# Substitutions in a minibinder against a phosphotransferase EIIA domain

This site poses the problem of covering exposed hydrocarbon while accommodating the polar groups around it. Valine, leucine and proline side chains lie among aspartates, glutamines and open stretches of backbone, which pay a price if buried without a partner. The target is EIIA 1 of the phosphoenolpyruvate-dependent sugar phosphotransferase system of *Pseudidiomarina planktonica*, possibly a single domain of that protein.

Target sequence: MPDHDICIAAPAHGRKQPLVHHPDSVVQQQVLGSGLSLQVHGNELVAPASGLLKYVSPAGHYWHFLLPHASPASCGSKKFENCVLLFADPAFSTHLPGITKQPKLGQKIRAGTLLARLHLPVLQANLGHTALAIVFPDRSANEIDWQPGSARCNEQPFIKISLSAQQ

Starting binder, a 66-residue helical miniprotein: MSIEKMSPSQLAKIIKKLFVFNPEIAYFIAKILVYAKEHGDEKALKEVKKLLKKYYFEVIIELEEE

In silico complex, binder last:
Amino acid sequence: MPDHDICIAAPAHGRKQPLVHHPDSVVQQQVLGSGLSLQVHGNELVAPASGLLKYVSPAGHYWHFLLPHASPASCGSKKFENCVLLFADPAFSTHLPGITKQPKLGQKIRAGTLLARLHLPVLQANLGHTALAIVFPDRSANEIDWQPGSARCNEQPFIKISLSAQQ
Amino acid sequence: MSIEKMSPSQLAKIIKKLFVFNPEIAYFIAKILVYAKEHGDEKALKEVKKLLKKYYFEVIIELEEE
Repeated sequence: MPDHDICIAAPAHGRKQPLVHHPDSVVQQQVLGSGLSLQVHGNELVAPASGLLKYVSPAGHYWHFLLPHASPASCGSKKFENCVLLFADPAFSTHLPGITKQPKLGQKIRAGTLLARLHLPVLQANLGHTALAIVFPDRSANEIDWQPGSARCNEQPFIKISLSAQQ
Repeated sequence: MSIEKMSPSQLAKIIKKLFVFNPEIAYFIAKILVYAKEHGDEKALKEVKKLLKKYYFEVIIELEEE
């Protein structure tokens, strides 16, 4: 039983792709961290794990979660893992149509909580894509495990983060 | 190591640390870095380094020091 791993659920229904296939060049070049791209086919965005919602952009295109580590004595890792879901630049305008945030989200979020509804044709028209980046700023690519293929919304397993032995 | 000597990949590591604390500024700097790499734009690369020096305190404390 790997007691240092973090497992997250699929935040949306879609097809998994490497980040290098993401249309945003900042995401594509992994400047913000490792993870994967999800080509979204469904109309719901849900919390990928239980944790704290640290920040959400006004338009709902950028979501920053703090996911607690399972062990307080984890090997040099912080008590929380940073996890970011993003469609676009976090500074993007509140006028990005295609995402309708749920109104009463608290700071504590449970896995599978509905975050937003997605209007994919509108999102496609305004962004030129419907790819969601799932990014872990503190992780290298070899610490991110995922299997190719499609994922249903809230499906597990989706991504597993394995802590490296060094600390 | 001084920011002036850093490669684009080393600068990206600093941007990832800043991203945790200030995602809007980090993403802005990241866009300039990507532009500089794609166009070989030395002025844009210098701008990245200037911006990262401005946020030095937030970033350097979180990175290893020599």

Every structure and binding effect here is a computed prediction, with no experimental measurement behind it.

In the starting model, the binder's first helix lies against target Val31, Leu32 and a strand surface bearing Tyr62 and Val84. Its second helix runs from target Pro90 past Val26 to Gln29. Each variant is made from the current lead and compared with it, beginning with the starting binder.

## V20I/Y27R

V20I/Y27R is predicted to diminish binding sharply. In the lead, binder Val20 touches target Asn82 and Pro137, while binder Tyr27 lies against target Val26, Leu32, Asp89 and Pro90 and hydrogen-bonds to Asp24. The variant has no reliable placement. Arginine may cover this surface poorly despite the nearby acids, but its effect is not isolated.

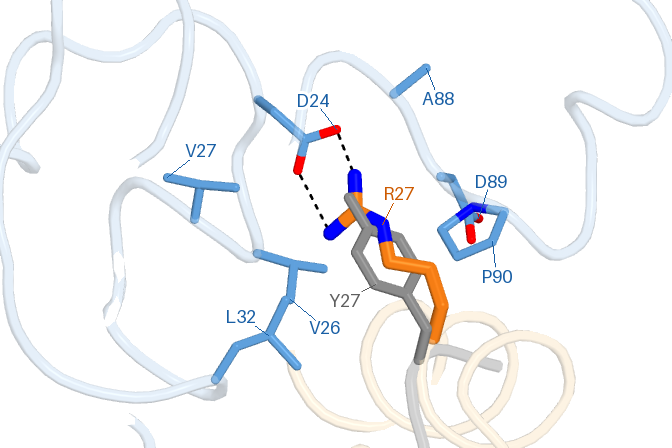
Y27R near target Asp24, Val26, Leu32 and Asp89, with the old side chain gray, the new one orange and target residues blue. The close-ups each come from a single predicted structure, whose polar contacts are dashed; the description keeps to bonds found in a majority of the models.

## A30V

A30V is predicted to impair binding. Valine meets target Val26 and Val31, as alanine does. Binder Tyr27 gains contact with target Asp24, but on the first helix Ile15 loses target Val31, Lys16 loses Gly33, and Val20 loses its backbone hydrogen bond to Lys54. The extra bulk may nudge the binder out of position.

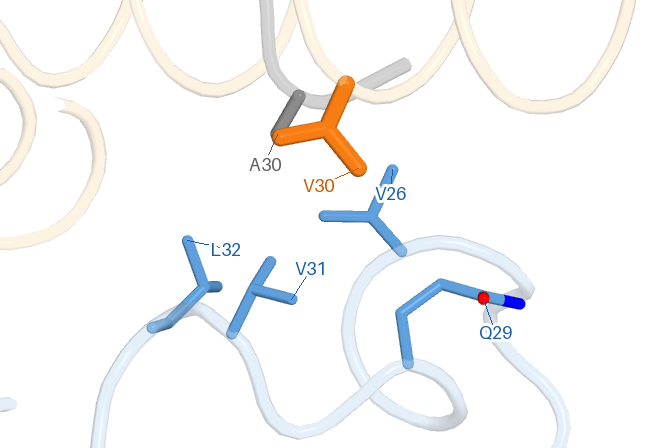
A30V beside target Val26, Gln29, Val31 and Leu32.

## A12F/Y27H

Together, A12F and Y27H are predicted to diminish binding. Binder Ala12 only grazes target Val31 in the lead, and histidine brings a smaller, more polar ring to Tyr27's site between target Val26 and Pro90. The modelled complex is too uncertain to show which substitution matters.

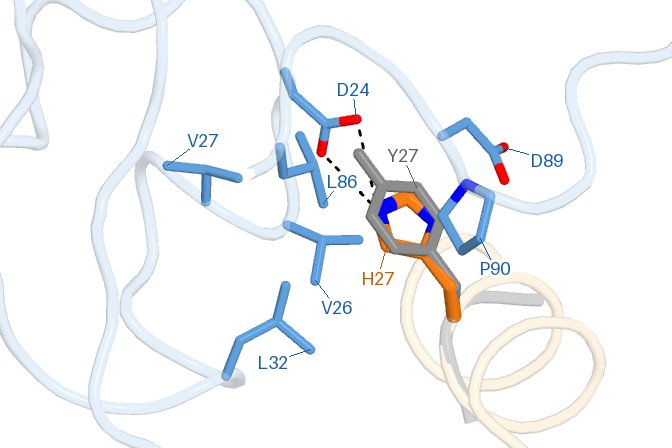
Y27H among target Asp24, Val26, Leu32 and Pro90.

## A30V/E38D

The prediction for A30V/E38D is impaired binding. Binder Val30 adds contact with target Gln29, but the shorter Asp38 loses glutamate's hydrogen bond to that residue. Binder Val34 leaves target Val26, and the backbone bond to target Lys54 disappears again. Since A30V is unfavorable alone, the cost of E38D is unclear.

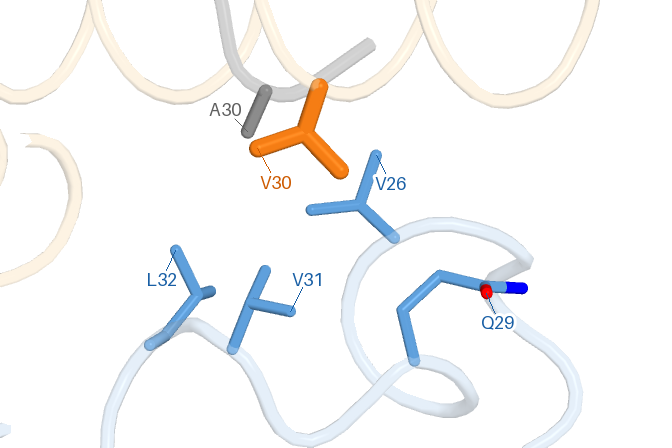
A30V with target Val26, Gln29 and Val31.

## V34Q

V34Q alone is predicted to impair binding severely. Binder Val34 rests against target Val26 and Gln29 in the lead, whereas the glutamine variant finds no dependable binding geometry. A compact nonpolar group probably suits this spot better than a long, flexible amide.

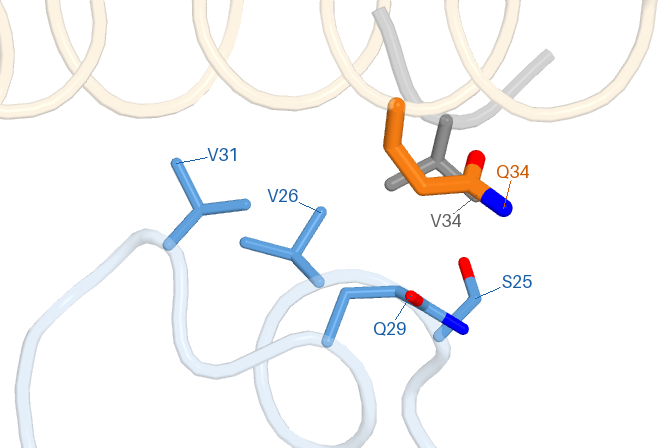
V34Q near target Ser25, Val26 and Gln29.

## I15K/E62K

I15K/E62K is predicted to diminish binding greatly, and the variant cannot be placed with confidence. Binder Ile15 normally touches target Val31, while binder Glu62, on the third helix, has no lasting target contact. A charge beside valine is the more obvious suspect, though untested alone.

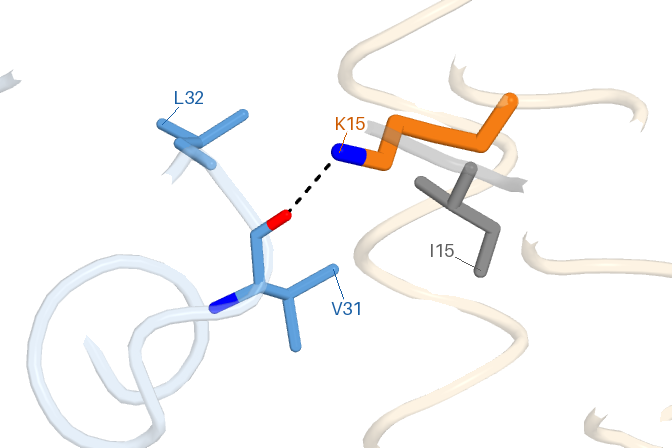
I15K beside target Val31 and Leu32.

## Y27K

With Y27K, binding is predicted to diminish steeply. No trustworthy complex emerges, so the loss is read from the lead: binder Tyr27 spreads a flat ring over target Val26, Leu32 and Pro90. Lysine's narrow chain presumably cannot replace that cover, even with target Asp24 and Asp89 nearby.

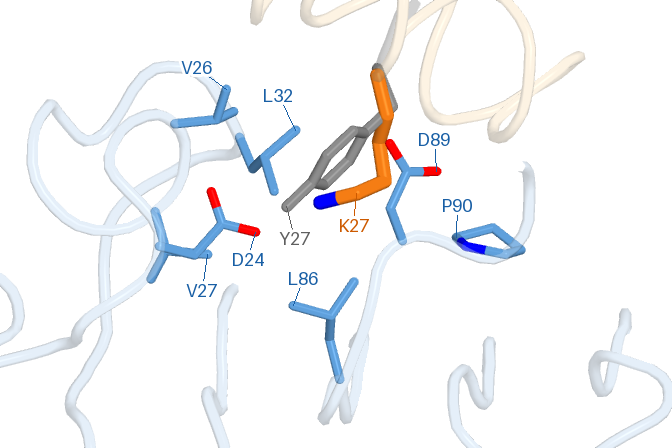
Y27K among target Asp24, Val26, Leu32, Asp89 and Pro90.

## P23N/Y27I/E62Q

P23N/Y27I/E62Q is predicted to impair binding heavily. It replaces binder Pro23, which sits against target Tyr62 and Pro90, removes the neighboring aromatic ring at 27, and neutralizes a residue outside the interface. With the arrangement uncertain, the loss cannot be divided among them.

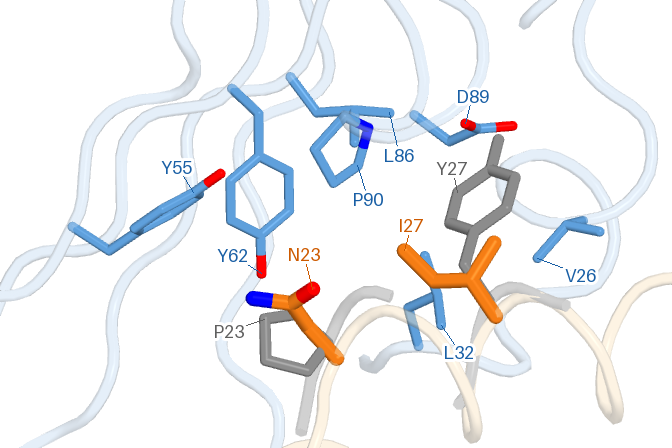
Y27I and P23N near target Leu32, Tyr55, Tyr62 and Pro90.

## F19Y/E62A

F19Y/E62A is predicted to diminish binding. Binder Tyr19 keeps phenylalanine's contacts with target Leu32, Tyr62 and Val84 and hydrogen-bonds to Tyr62, but loses Pro137. Binder Ala62 stays off the interface. Binder Pro23 gains target Tyr55, while binder Lys17 approaches the like-charged target Lys78. The new hydrogen bond may not offset that repulsion and the burial of a hydroxyl.

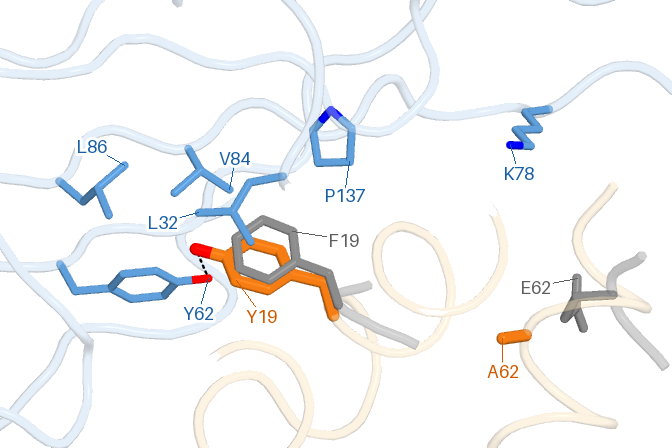
F19Y and E62A, with target Leu32, Tyr62, Lys78, Val84 and Pro137.

## Y27F

Y27F is predicted to leave binding essentially unchanged, and the lead keeps tyrosine. Binder Phe27 gives up the hydrogen bond to target Asp24, retains Val26, Leu32, Asp89 and Pro90, and adds Leu86. Alongside the other substitutions here, this suggests that the six-membered ring matters more than its hydroxyl.

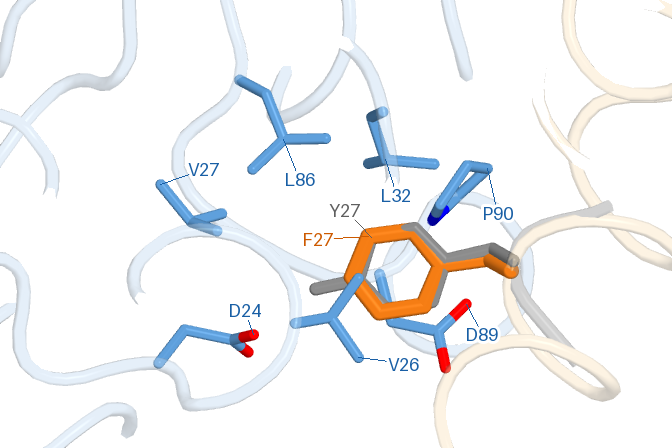
Y27F among target Asp24, Val26, Leu32, Leu86 and Pro90.

## F19Y/K31Q/K37E

F19Y/K31Q/K37E is predicted to impair binding drastically, leaving the binder's position unresolved. Besides adding the hydroxyl at 19, it removes the charge behind binder Lys31's salt bridge to target Asp89 and reverses that of binder Lys37, which only brushes target Gln29. The salt bridge is a plausible but unproven source of the loss.

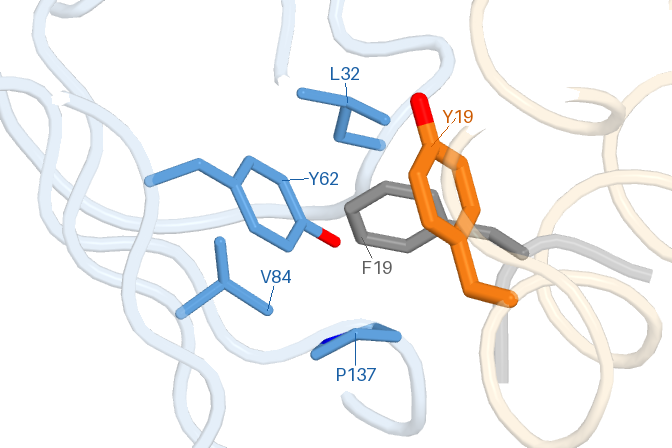
F19Y near target Leu32, Tyr62, Val84 and Pro137.

## E24T/A30K

For E24T/A30K, binding is predicted to diminish markedly. In the lead, binder Glu24 lies along target Pro90 and Ala91, and binder Ala30 nestles against target Val26 and Val31. The variant yields no credible complex. Lysine may crowd a site that disfavors even valine, although threonine could also contribute.

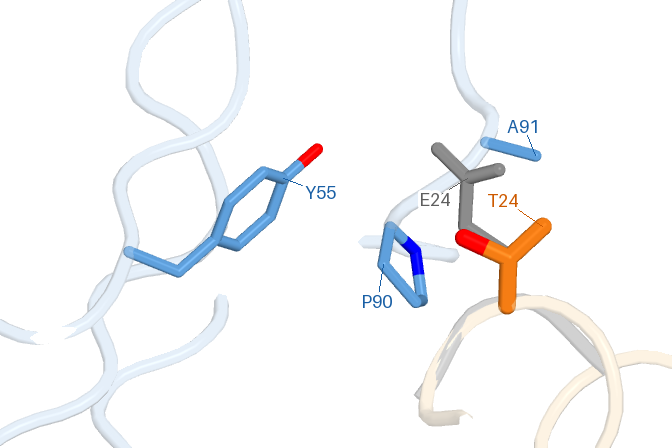
E24T near target Tyr55, Pro90 and Ala91, with the variant superimposed on the earlier design's pose.

## I15Q/E24Q

I15Q/E24Q is predicted to impair binding substantially, with no well-defined placement. Binder position 15 again turns polar beside target Val31, and position 24 loses its charge beside target Pro90 and Ala91. The result is consistent with a nonpolar preference at 15, without isolating it.

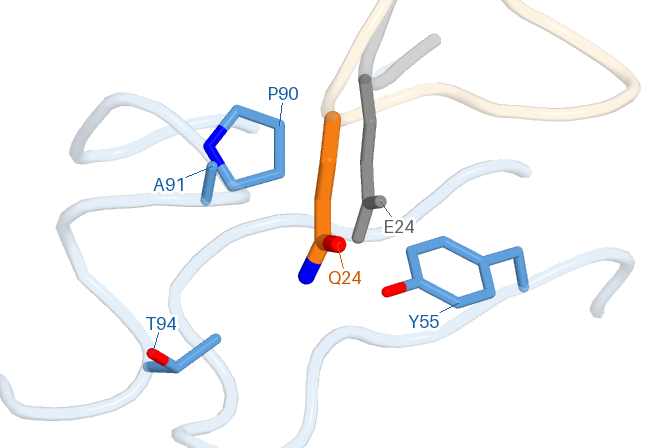
E24Q beside target Tyr55, Pro90, Ala91 and Thr94.

## V20H/V34T

The pair V20H/V34T is predicted to diminish binding. Binder His20 keeps the backbone bond to target Lys54 but loses Asn82 and Pro137. Binder Thr34 retains target Val26 and Gln29 and adds Ser25.

On the second helix, Pro23 gains target Tyr55 and Tyr27 gains Leu86. On the first, Ile15 and Lys16 leave target Val31, Phe19 leaves Val84, and Lys17 nears Lys78. Looser seating of the first helix may explain the outcome.

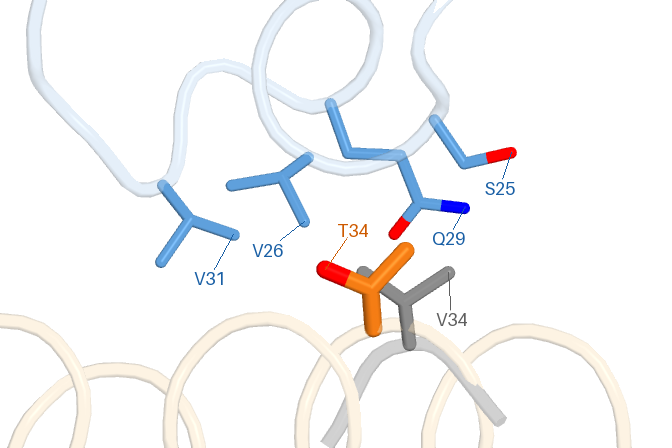
V34T against target Ser25, Val26 and Gln29.

## V34M/E38Y

V34M/E38Y is predicted to impair binding. Larger side chains replace binder Val34, beside target Val26, and binder Glu38, the hydrogen-bond partner of target Gln29. Crowding is possible, but the model is too uncertain to show it.

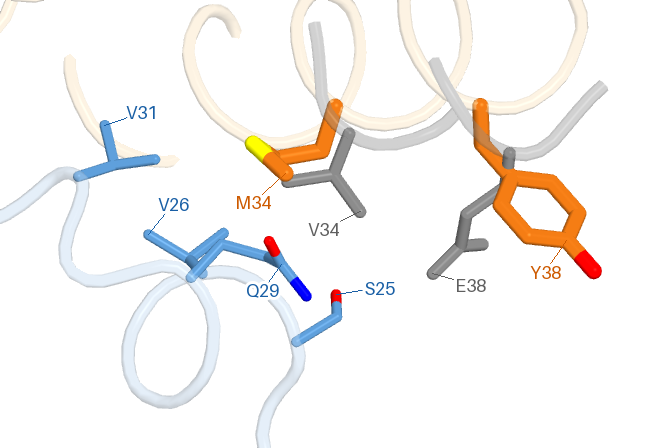
V34M and E38Y near target Ser25, Val26 and Gln29.

## K16T/K50R

K16T/K50R is predicted to boost binding and becomes the current lead. Binder Lys16 lies along target Val31, Leu32 and Gly33; threonine instead hydrogen-bonds to the Val31 backbone and touches Pro137, which binder Phe19 relinquishes. Binder Pro23 gains target Tyr55, and Tyr27 gains Leu86. Pairing with the loop's backbone may help, though the substitution at 50, outside the interface, cannot be discounted.

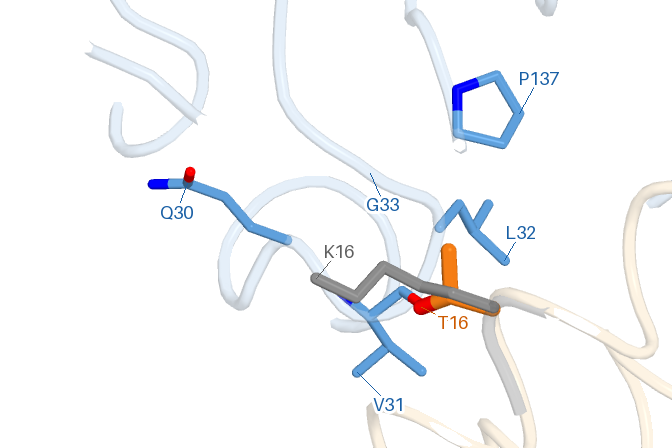
K16T beside target Val31, Leu32, Gly33 and Pro137.

## Q10D/F19L/V20L

Q10D/F19L/V20L is predicted to improve binding, and all three substitutions join the lead. Binder position 10 stays clear of the target. Binder Leu19 keeps target Leu32 but loses Tyr62 and Val84. Binder Leu20 keeps target His64, which Val20 touches in the preceding lead, but loses Asn82, Pro137 and the backbone bond to Lys54. Binder Thr16 exchanges its hydrogen bond for contact with target Leu32. These sparser contacts do not explain the gain.

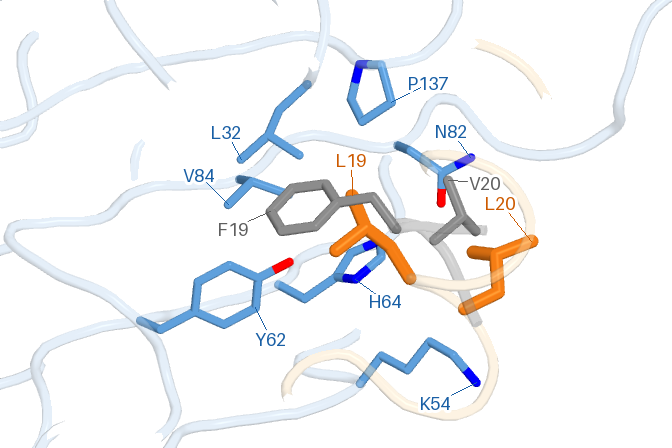
F19L and V20L near target Leu32, Lys54, Tyr62, His64 and Val84.

## K37L

K37L is predicted to have little effect on binding and is not retained. Binder Lys37 only skims target Gln29, and leucine makes no persistent contact. The position seems too peripheral for added hydrocarbon to help.

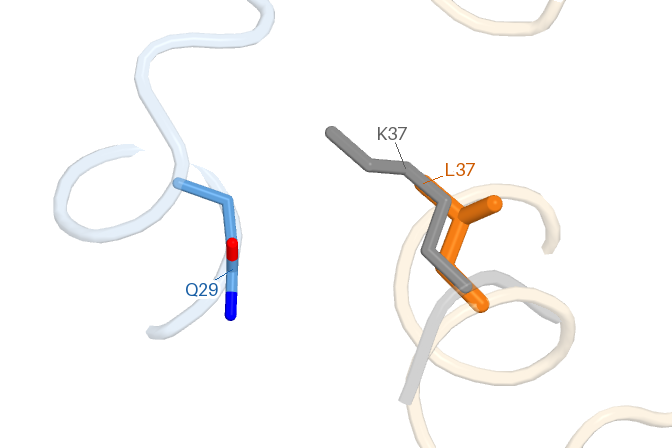
K37L near target Gln29.

## T16R

T16R is predicted to boost binding and is carried forward. Binder Arg16 keeps threonine's contacts with target Leu32 and Pro137, adds Val31 and Gly33, and hydrogen-bonds to the backbone of Gln30 and Val31. Its long chain can lie along the loop while its guanidinium donates to backbone carbonyls. This pairing, which the original lysine does not make, probably explains the gain.

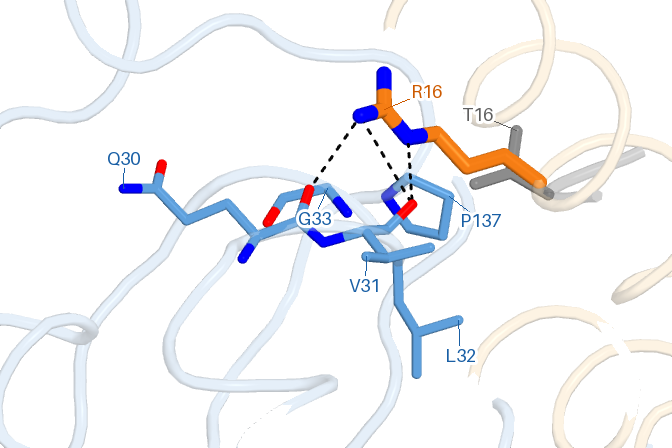
T16R against target Gln30, Val31, Leu32, Gly33 and Pro137.

## The final design

The best design overall carries Q10D/K16R/F19L/V20L/K50R and is predicted to improve binding greatly over the start.

Final sequence: MSIEKMSPSDLAKIIRKLLLFNPEIAYFIAKILVYAKEHGDEKALKEVKRLLKKYYFEVIIELEEE

In its confidently modelled interface, binder Leu19 touches target Leu32 and Tyr62. Binder Leu20 touches target Asn82 and makes the backbone hydrogen bond to Lys54.

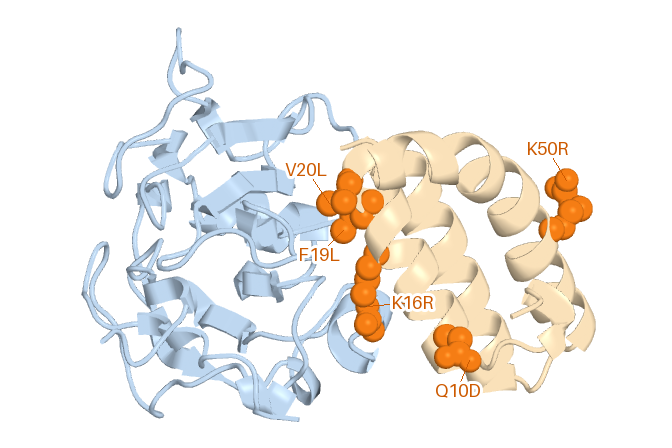
The whole final complex, with the target pale blue, the binder pale orange and side chains that differ from the start as orange spheres.

## What the target wants

The predictions favor nonpolar cover over target Val26, Val31 and Leu32, with polar partners around the edge. Single substitutions give the clearest guidance for the binder: tyrosine or phenylalanine at 27, small alanine at 30, compact valine at 34, and arginine at 16 to engage the target's Gln30 and Val31 backbone.

Combined substitutions more tentatively favor nonpolar residues at binder positions 15, 19 and 20, with leucine at the latter two. They also support keeping binder Pro23 against target Tyr55 and Tyr62, Glu24 along Pro90 and Ala91, Lys31 paired with Asp89, and Glu38 bonded to Gln29.

The predictions disfavor replacing the ring at binder position 27 with a charged chain, enlarging 30, lengthening 34 and, less certainly, making 15 polar. Added hydrocarbon at peripheral position 37 brings no expected benefit.